# Fitting a helical minibinder to a bacterial PH domain

A protein surface that mixes exposed hydrophobic groups with charges and amides poses an awkward problem: a partner must cover the former without leaving the latter stripped of water and unpaired. The site on this bacterial PH domain protein was such a surface, and the candidate partner was a helical minibinder of 71 residues. All structures and binding effects described here were computed, not measured.

Target sequence: MKKIEKLKLKAQEHLDDDEEVIATVMGVYESTTLGEKAIRNGIFLATNKRIVFYAKRTFGYDLETFPYSNISSIEVSKKFLGHTITFYASGNKVSMKWIQQGDIDTFLKYTRNAIQKVV

Starting binder sequence: NLSPEEKEEYEKRKKRLAKKGFQEIPDSELDAFLVFIENNFEKEFYKKMKVLFKKRKKKILAKKKKKKLLN

Co-folded model of the target and the binder:
């Protein structure tokens, strides 16, 4: 089983019973939302309710959620290592760098539409 | 259990990343790049890249100190 699928299965344990995963991408997460800069390999899940970050740690895991109502816009760029997604959630910059696995096209299409509908 | 073709492609990818990463990744993204290497390649390659980037960081700090003294 691929690492992205293993992480997705673990992350789904933390979702609501009626929550659907639309798309999953994997890359290098970077954020300051926990009061310090965090750099982790992990996944974003686009669900029918929110964007969810999940990563395994040596002890435990990181889980962060970003309801679409808290996201103003999503920027994307592509470099030789893959796509980078960047957004601001409640004033904090959040990014996932160098995405090479997962359905980036579905992720972007769905999340941008979900952000627009909340407005 | 990679096929010979898959193994060759993997080795080519490592060589390209070592060259391009050393040349094109800005200093501010070295930590994130090492996380990328750690999670996409074997442990031995990660250790090698980590050593190379530590040396790069030391050279950059030495250049900044020298430039500051000249100004």
């Amino acid at each position: 089983m691929k690492k992205i699928e293993k992480l997705k299965l673990k992350a789904q344990e933390h979702l609501d019973d009626d929550e659907e995963v639309i798309a999953t991408v994997m890359g290098v997460y970077e954020s300051t939302t926990l009061g310090e800069k965090a750099i982790r390999n992990g996944i974003f899940l686009a669900t029918n309710k929110r964007i969810v970050f999940y990563a395994k740690r040596t002890f435990g895991y990181d889980l962060e959620t970003f309801p679409y109502s808290n996201i103003s816009s999503i920027e994307v760029s592509k470099k030789f290592l893959g796509h980078t997604i960047t957004f601001y959630a409640s004033g904090n910059k959040v990014s996932m760098k160098w995405i090479q696995q997962g359905d980036i096209d579905t992720f972007l299409k769905y999340t941008r539409n979900a952000i627009q509908k909340v407005v | 259990n990679l096929s010979p073709e898959e193994k060759e492609e993997y080795e080519k990818r490592k060589k390209r990343l070592a060259k391009k990463g050393f040349q094109e990744i800005p200093d501010s993204e070295l930590d994130a790049f090492l996380v990328f290497i750690e999670n996409n390649f074997e442990k031995e390659f990660y250790k090698k890249m980590k050593v190379l980037f530590k040396k790069r960081k030391k050279k950059i700090l030495a250049k900044k100190k020298k430039k500051k003294l000249l100004n």

The target's strands presented hydrophobic V28, I39 and W98 alongside polar E30, N41 and K97. Its loops added F80, L81, Q100 and Q101, and a helix supplied K3. The binder laid its second helix across the strands, with its first helix near target F80. Each mutant was made from, and compared with, the working design, meaning the best binder so far. Edited positions always belonged to the binder.

## The second helix and the target's strands

The first mutant combined E to Q at position 29, V to A at 35, N to L at 39 and N to D at 40. Binder E29 had formed a salt bridge with target K97, V35 had rested against target V28, I39 and N41, and N39 had hydrogen-bonded to target K3 and N41. Binder N40 had no regular partner. Benchmarked against the working design, the mutant ranked far lower for predicted binding and could not be placed reliably. Losing a charge pair, hydrophobic bulk and hydrogen bonds together was a plausible cause.

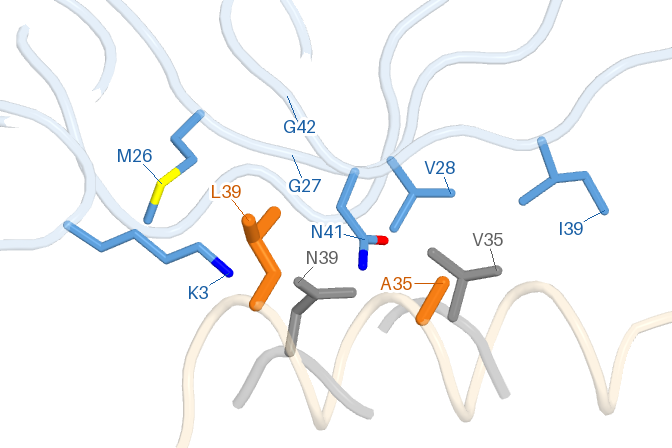
N to L at 39 and V to A at 35, with old side chains gray, new ones orange and target residues, including K3, V28, I39 and N41, blue. Here and below, any dashes link polar atoms that lie close in one sampled model; the text counts only contacts that most of the models share.

The edit D to N at position 31 neutralized a side chain that had only grazed target I39. It was a predicted loss for binding, and no dependable bound arrangement emerged. So slight a contact did not explain the result.

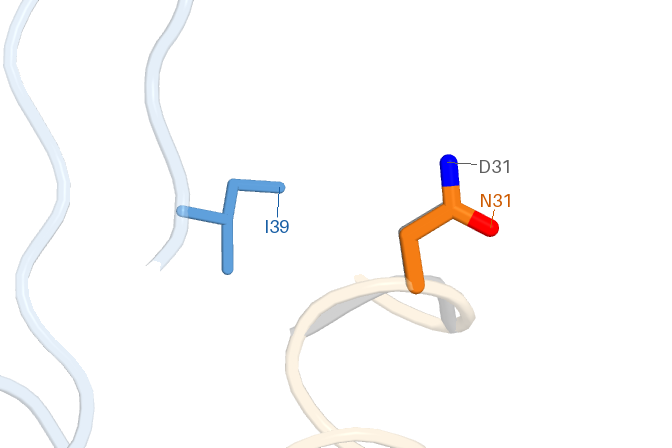
D to N at 31, beside target I39.

Next came A to V at position 32, F to H at 33 and V to I at 35. Binder A32 had lain against target W98, F33 against target L81 and W98, and V35 against target V28, I39 and N41. The mutant's modelled affinity sank far below that of the working design, and its placement was uncertain. Larger side chains may have crowded the helix, or histidine may have been too polar a substitute for phenylalanine.

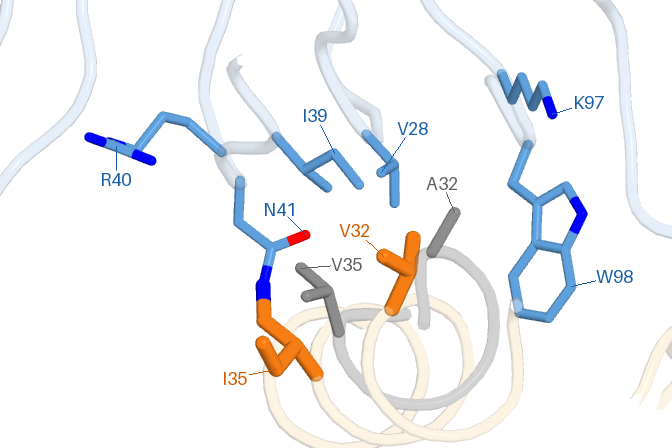
V to I at 35 and A to V at 32, near target V28, I39, N41 and W98.

## The F80 loop and the borders of the strand surface

Another mutant carried R to V at position 13, E to P at 24 and I to M at 25. Binder R13 had made no lasting contact, E24 had brushed target F80, and the loop residue I25 had leaned on target W98. The predicted effect on affinity was detrimental. Binder V13 reached target L81, but P24 held no contact, M25 only skimmed target W98, and the salt bridge from E29 to target K97 disappeared. Proline may have distorted the end of the first helix, although its effect was not isolated.

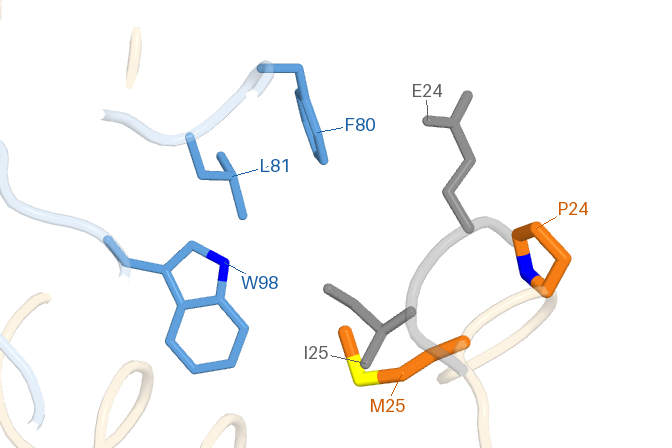
I to M at 25 and E to P at 24, with target F80, L81 and W98.

The starting sequence then received G to A at position 21, E to D at 29 and N to H at 39. Binder G21 had scarcely reached target F80, E29 had paired with target K97, and N39 had hydrogen-bonded to target K3 and N41. Introducing these edits gave tighter predicted binding, and the mutant became the working design.

Binder A21 now sat against target F80, and D29 kept the salt bridge, though close to the like charge of target E30. Binder H39 touched target N41 without the earlier hydrogen bonds, and F36 left target L81. Alanine's added methyl group and preference for helices might have outweighed these costs, but no single edit could be credited.

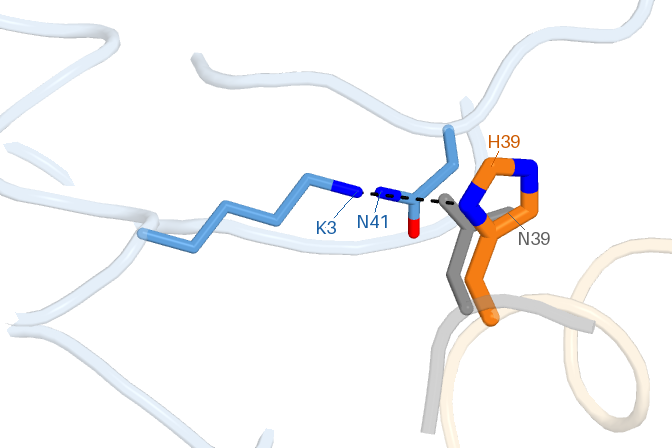
N to H at 39, beside target K3 and N41.

The next edits were A to V at position 21, D to K at 29, A to L at 32 and H to F at 39, replacing residues that had engaged target F80, K97, W98 and N41, respectively. The expected effect was much weaker binding, with no trustworthy model of the complex. Lysine presumably turned attraction to target K97 into repulsion, and leucine may not have fitted where alanine had.

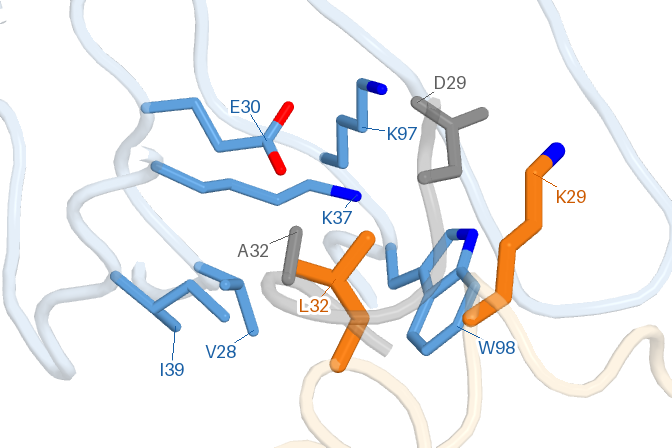
A to L at 32 and D to K at 29, near target V28, E30, K97 and W98.

## The first helix and positions outside the contact face

One mutant joined E to Q at position 24 with L to P at 52 and K to E at 67. Binder E24 had lightly touched target F80, while the other two, in the third helix, had no stable contact. Against the working design, it ranked about equally for predicted binding and was not kept. Binder Q24 still only brushed target F80. Elsewhere, D29 replaced I25 against target W98 and F36 regained target L81, shifts that may have balanced out.

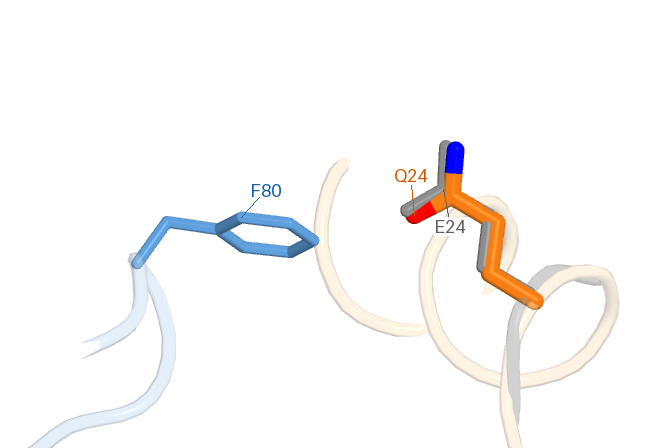
E to Q at 24, beside target F80.

The lone edit L to I at position 17 reshaped a side chain lying against target F80. It was computed to be roughly binding-neutral and was set aside. Isoleucine kept the contact, and binder F36 again reached target L81. Either hydrophobic isomer apparently suited the target's aromatic ring.

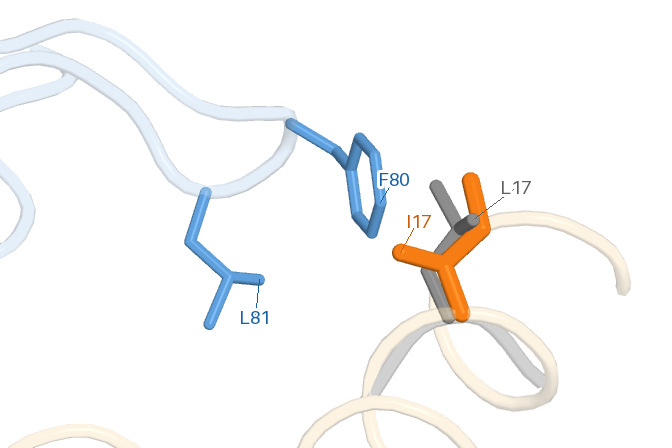
L to I at 17, with target F80 and L81.

The edits E to S at position 42, F to Y at 53 and K to M at 64 altered residues with no persistent hold on the target. Predicted affinity stayed about level with that of the working design, which was retained. The new residues also found no partners, which probably explained the indifference, although binder D29 again replaced I25 at target W98 and F36 met target L81.

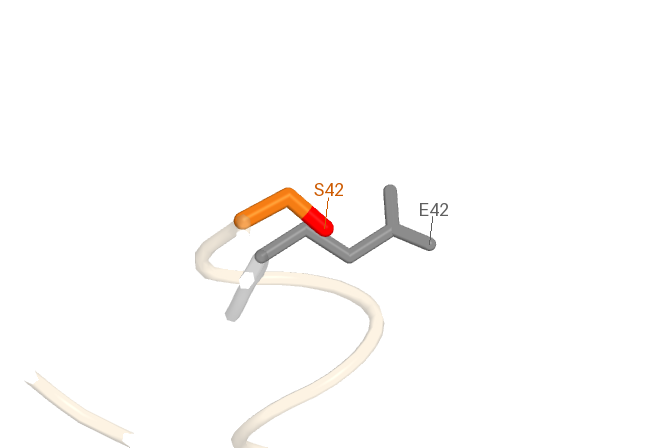
E to S at 42, with no target residue near enough to be drawn.

## The surface around W98 and L81

The following mutant carried L to Y at position 17, D to L at 31, A to R at 32 and F to V at 33. Binder L17 had contacted target F80, D31 had grazed target I39, and A32 and F33 had covered target W98, with F33 also meeting target L81. The computed effect on affinity was severely detrimental, and no reliable binding mode was found. A long, charged arginine probably suited the alanine site poorly, while valine offered less surface than phenylalanine.

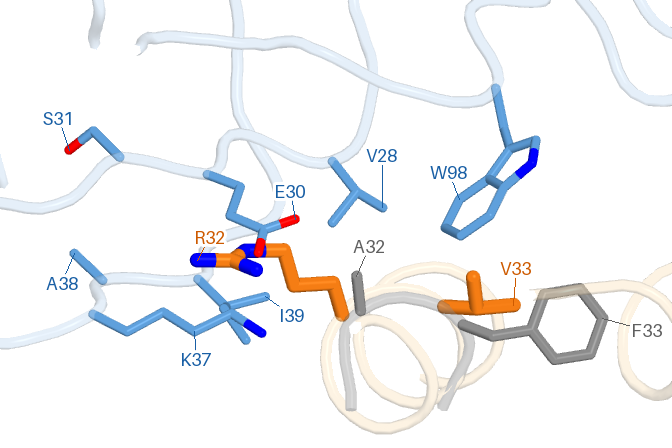
A to R at 32 and F to V at 33, with the mutant laid onto the earlier design's pose near target V28, E30, I39 and W98.

A to R at position 32 was also tried with V to S at 35 and H to N at 39. Binder A32 had adjoined target W98, V35 had covered target V28, I39 and N41, and H39 had touched target N41. Introducing this set gave far looser predicted binding and left the binder's position unresolved. Since asparagine at 39 had been tolerated in the starting design, suspicion fell on arginine's bulk and on polar serine facing a largely hydrophobic patch.

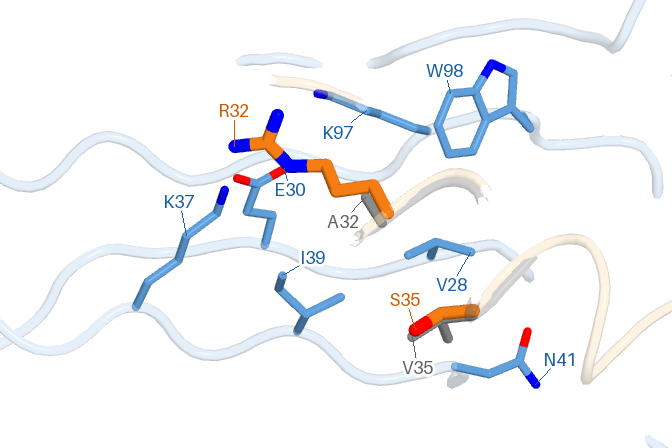
A to R at 32 and V to S at 35, with the mutant laid onto the earlier design's pose near target V28, I39, N41 and W98.

Another combination was R to K at position 16, L to I at 17, E to R at 38 and K to A at 66. Only L17 had held a steady partner, target F80. Binding was expected to become neither appreciably stronger nor weaker, and the working design stood. Binder I17 remained against target F80, F36 gained target L81, and I25 lost target W98. Even the charge reversal at 38 was tolerated, presumably because it stayed outside the interface.

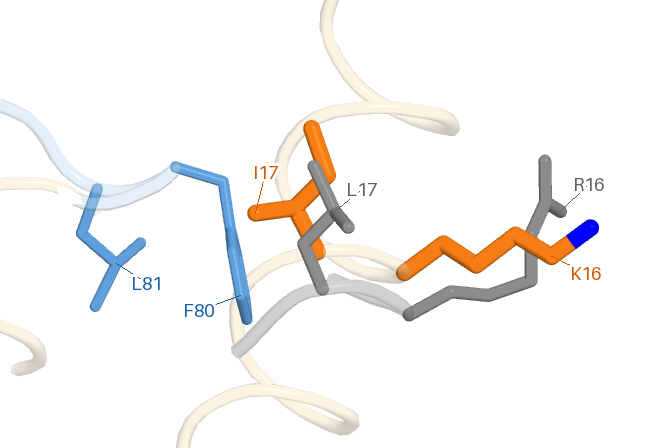
L to I at 17 and R to K at 16, with target F80 and L81.

Then came A to G at position 21, A to L at 32, F to A at 33 and H to R at 39. Binder A21 had met target F80, A32 and F33 had shared target W98, and H39 had rested on target N41. Benchmarked against the working design, the mutant ranked far lower for predicted binding, with no credible placement. Enlarging position 32 while shrinking 33 may have spoiled the fit around the target's tryptophan.

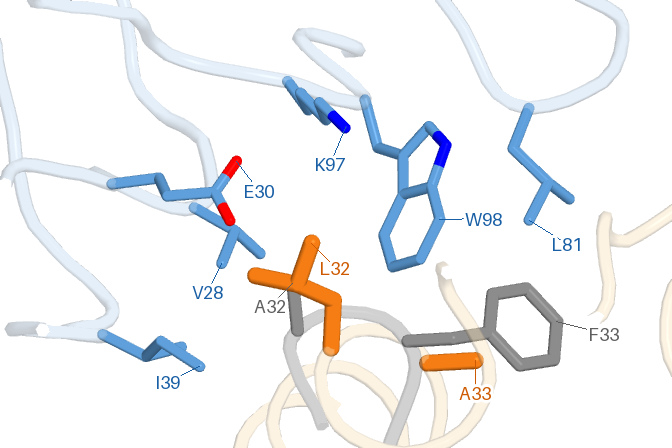
A to L at 32 and F to A at 33, near target V28, I39, L81 and W98.

## The F80 contact and the supporting helices

R to K at position 16 and L to I at 17 recurred, now with K to Q at 64. Of the old residues, only L17 had consistently engaged the target, at F80. The set was essentially binding-neutral in the prediction and was not carried forward. Binder I17 preserved that contact, D29 gained target W98, and F36 gained target L81. Added contacts alone evidently did not guarantee improvement.

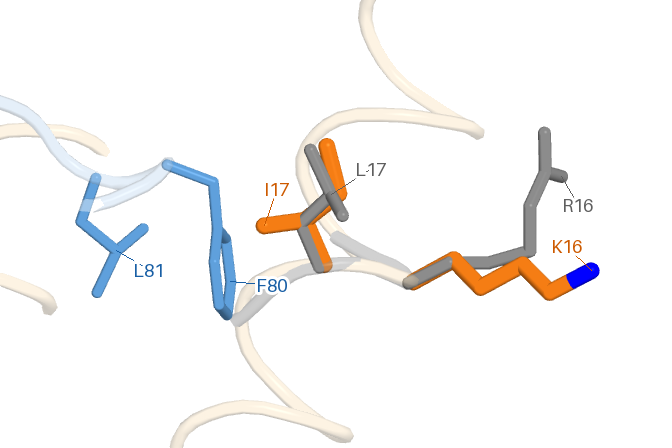
L to I at 17 and R to K at 16, shown with target F80 and L81.

A further mutant combined Y to R at position 10, L to I at 17, L to P at 52 and F to Y at 53. Again, only L17 had a regular partner, target F80. Its modelled affinity rose above that of the working design, and all four edits were adopted.

Binder I17 now only brushed target F80 and L81, and the other new residues made no stable contact. Binder E24 settled against target F80, F36 reached target L81, and D29 replaced I25 at target W98. Only the edit at 10 had not already appeared in a neutral mutant, but it was never tested alone. The contacts did not clearly explain the gain.

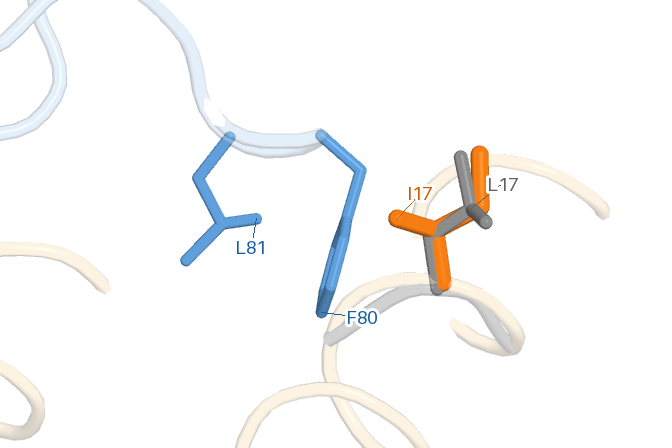
L to I at 17, near target F80 and L81.

## The strand surface from K97 to the glutamine loop

The single edit D to F at position 29 replaced an aspartate that had touched target K97 and W98, formed a salt bridge with that lysine and lain near target E30. The predicted effect on affinity was beneficial, and the mutant became the working design.

The new ring lay against target V28, I39, K97 and W98, and the binder shifted. Binder A32 moved from target W98 to V28 and gained a backbone hydrogen bond with target N41. Binder I25 returned to target W98, while A21 and E24 left target F80. Covering hydrophobic surface and relieving repulsion from target E30 probably repaid the loss of the salt bridge.

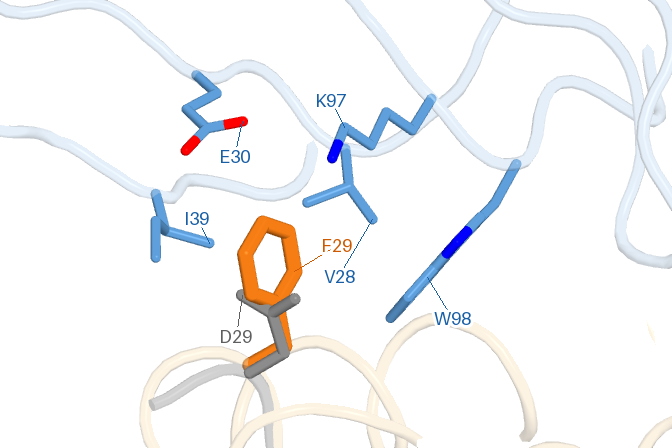
D to F at 29, with the old binder laid onto the new pose near target V28, E30, I39, K97 and W98.

This design received A to L at position 21, A to M at 32, F to M at 36 and N to S at 40. Binder A21 had contacted target L81, A32 had engaged target V28 and N41, and F36 had spanned target L81, W98 and Q100. Binder N40 had touched target Q100 and hydrogen-bonded to target Q101. Introducing these edits gave far looser predicted binding and no dependable complex, so they were discarded. Crowding at 32, loss of the ring at 36 and a shorter polar reach at 40 were all possible causes.

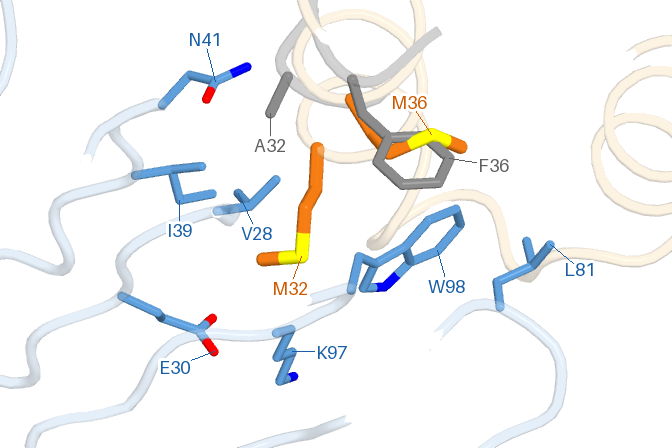
A to M at 32 and F to M at 36, near target V28, N41, L81 and W98.

## The assembled interface

The best design overall was the one that introduced F29, and it ranked far above the start for predicted binding. It also carried the new residues R10, I17, A21, H39, P52 and Y53.

Final binder sequence: NLSPEEKEEREKRKKRIAKKAFQEIPDSFLDAFLVFIEHNFEKEFYKKMKVPYKKRKKKILAKKKKKKLLN

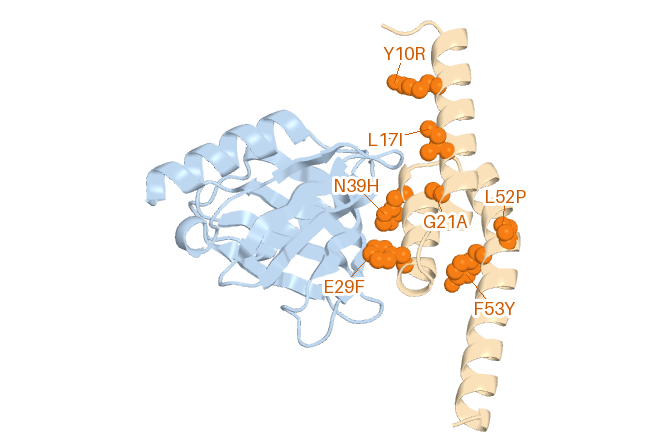
The whole final complex, with the target pale blue, the binder pale orange and side chains that differed from the start as orange spheres.

The predictions favored a largely hydrophobic face on the binder's second helix. Phenylalanines at 29, 33 and 36, assisted by I25 in the loop, gathered around target W98, with F29 extending to target V28 and I39. Position 29 gave the clearest lesson, since an aromatic ring there outperformed a salt-bridging aspartate in an isolated comparison. Small A32 and compact V35 completed the face.

At the margins, the favored design placed the modest aliphatic side chains of I17 and A21 against target F80 and L81. Binder H39 lay against target K3 and M26 and made a backbone hydrogen bond with target Q101, while polar K14 and N40 hydrogen-bonded to target Q100 and Q101, respectively.

The predictions argued against enlarging binder A32 or replacing F33, V35 or F36. Every such mutant fared far worse, although each carried other edits too. They also favored keeping aspartate over asparagine at 31, despite its faint contact. Above all, they favored aromatic cover for the target's W98 region, with a small residue at 32 that probably let the helix sit close.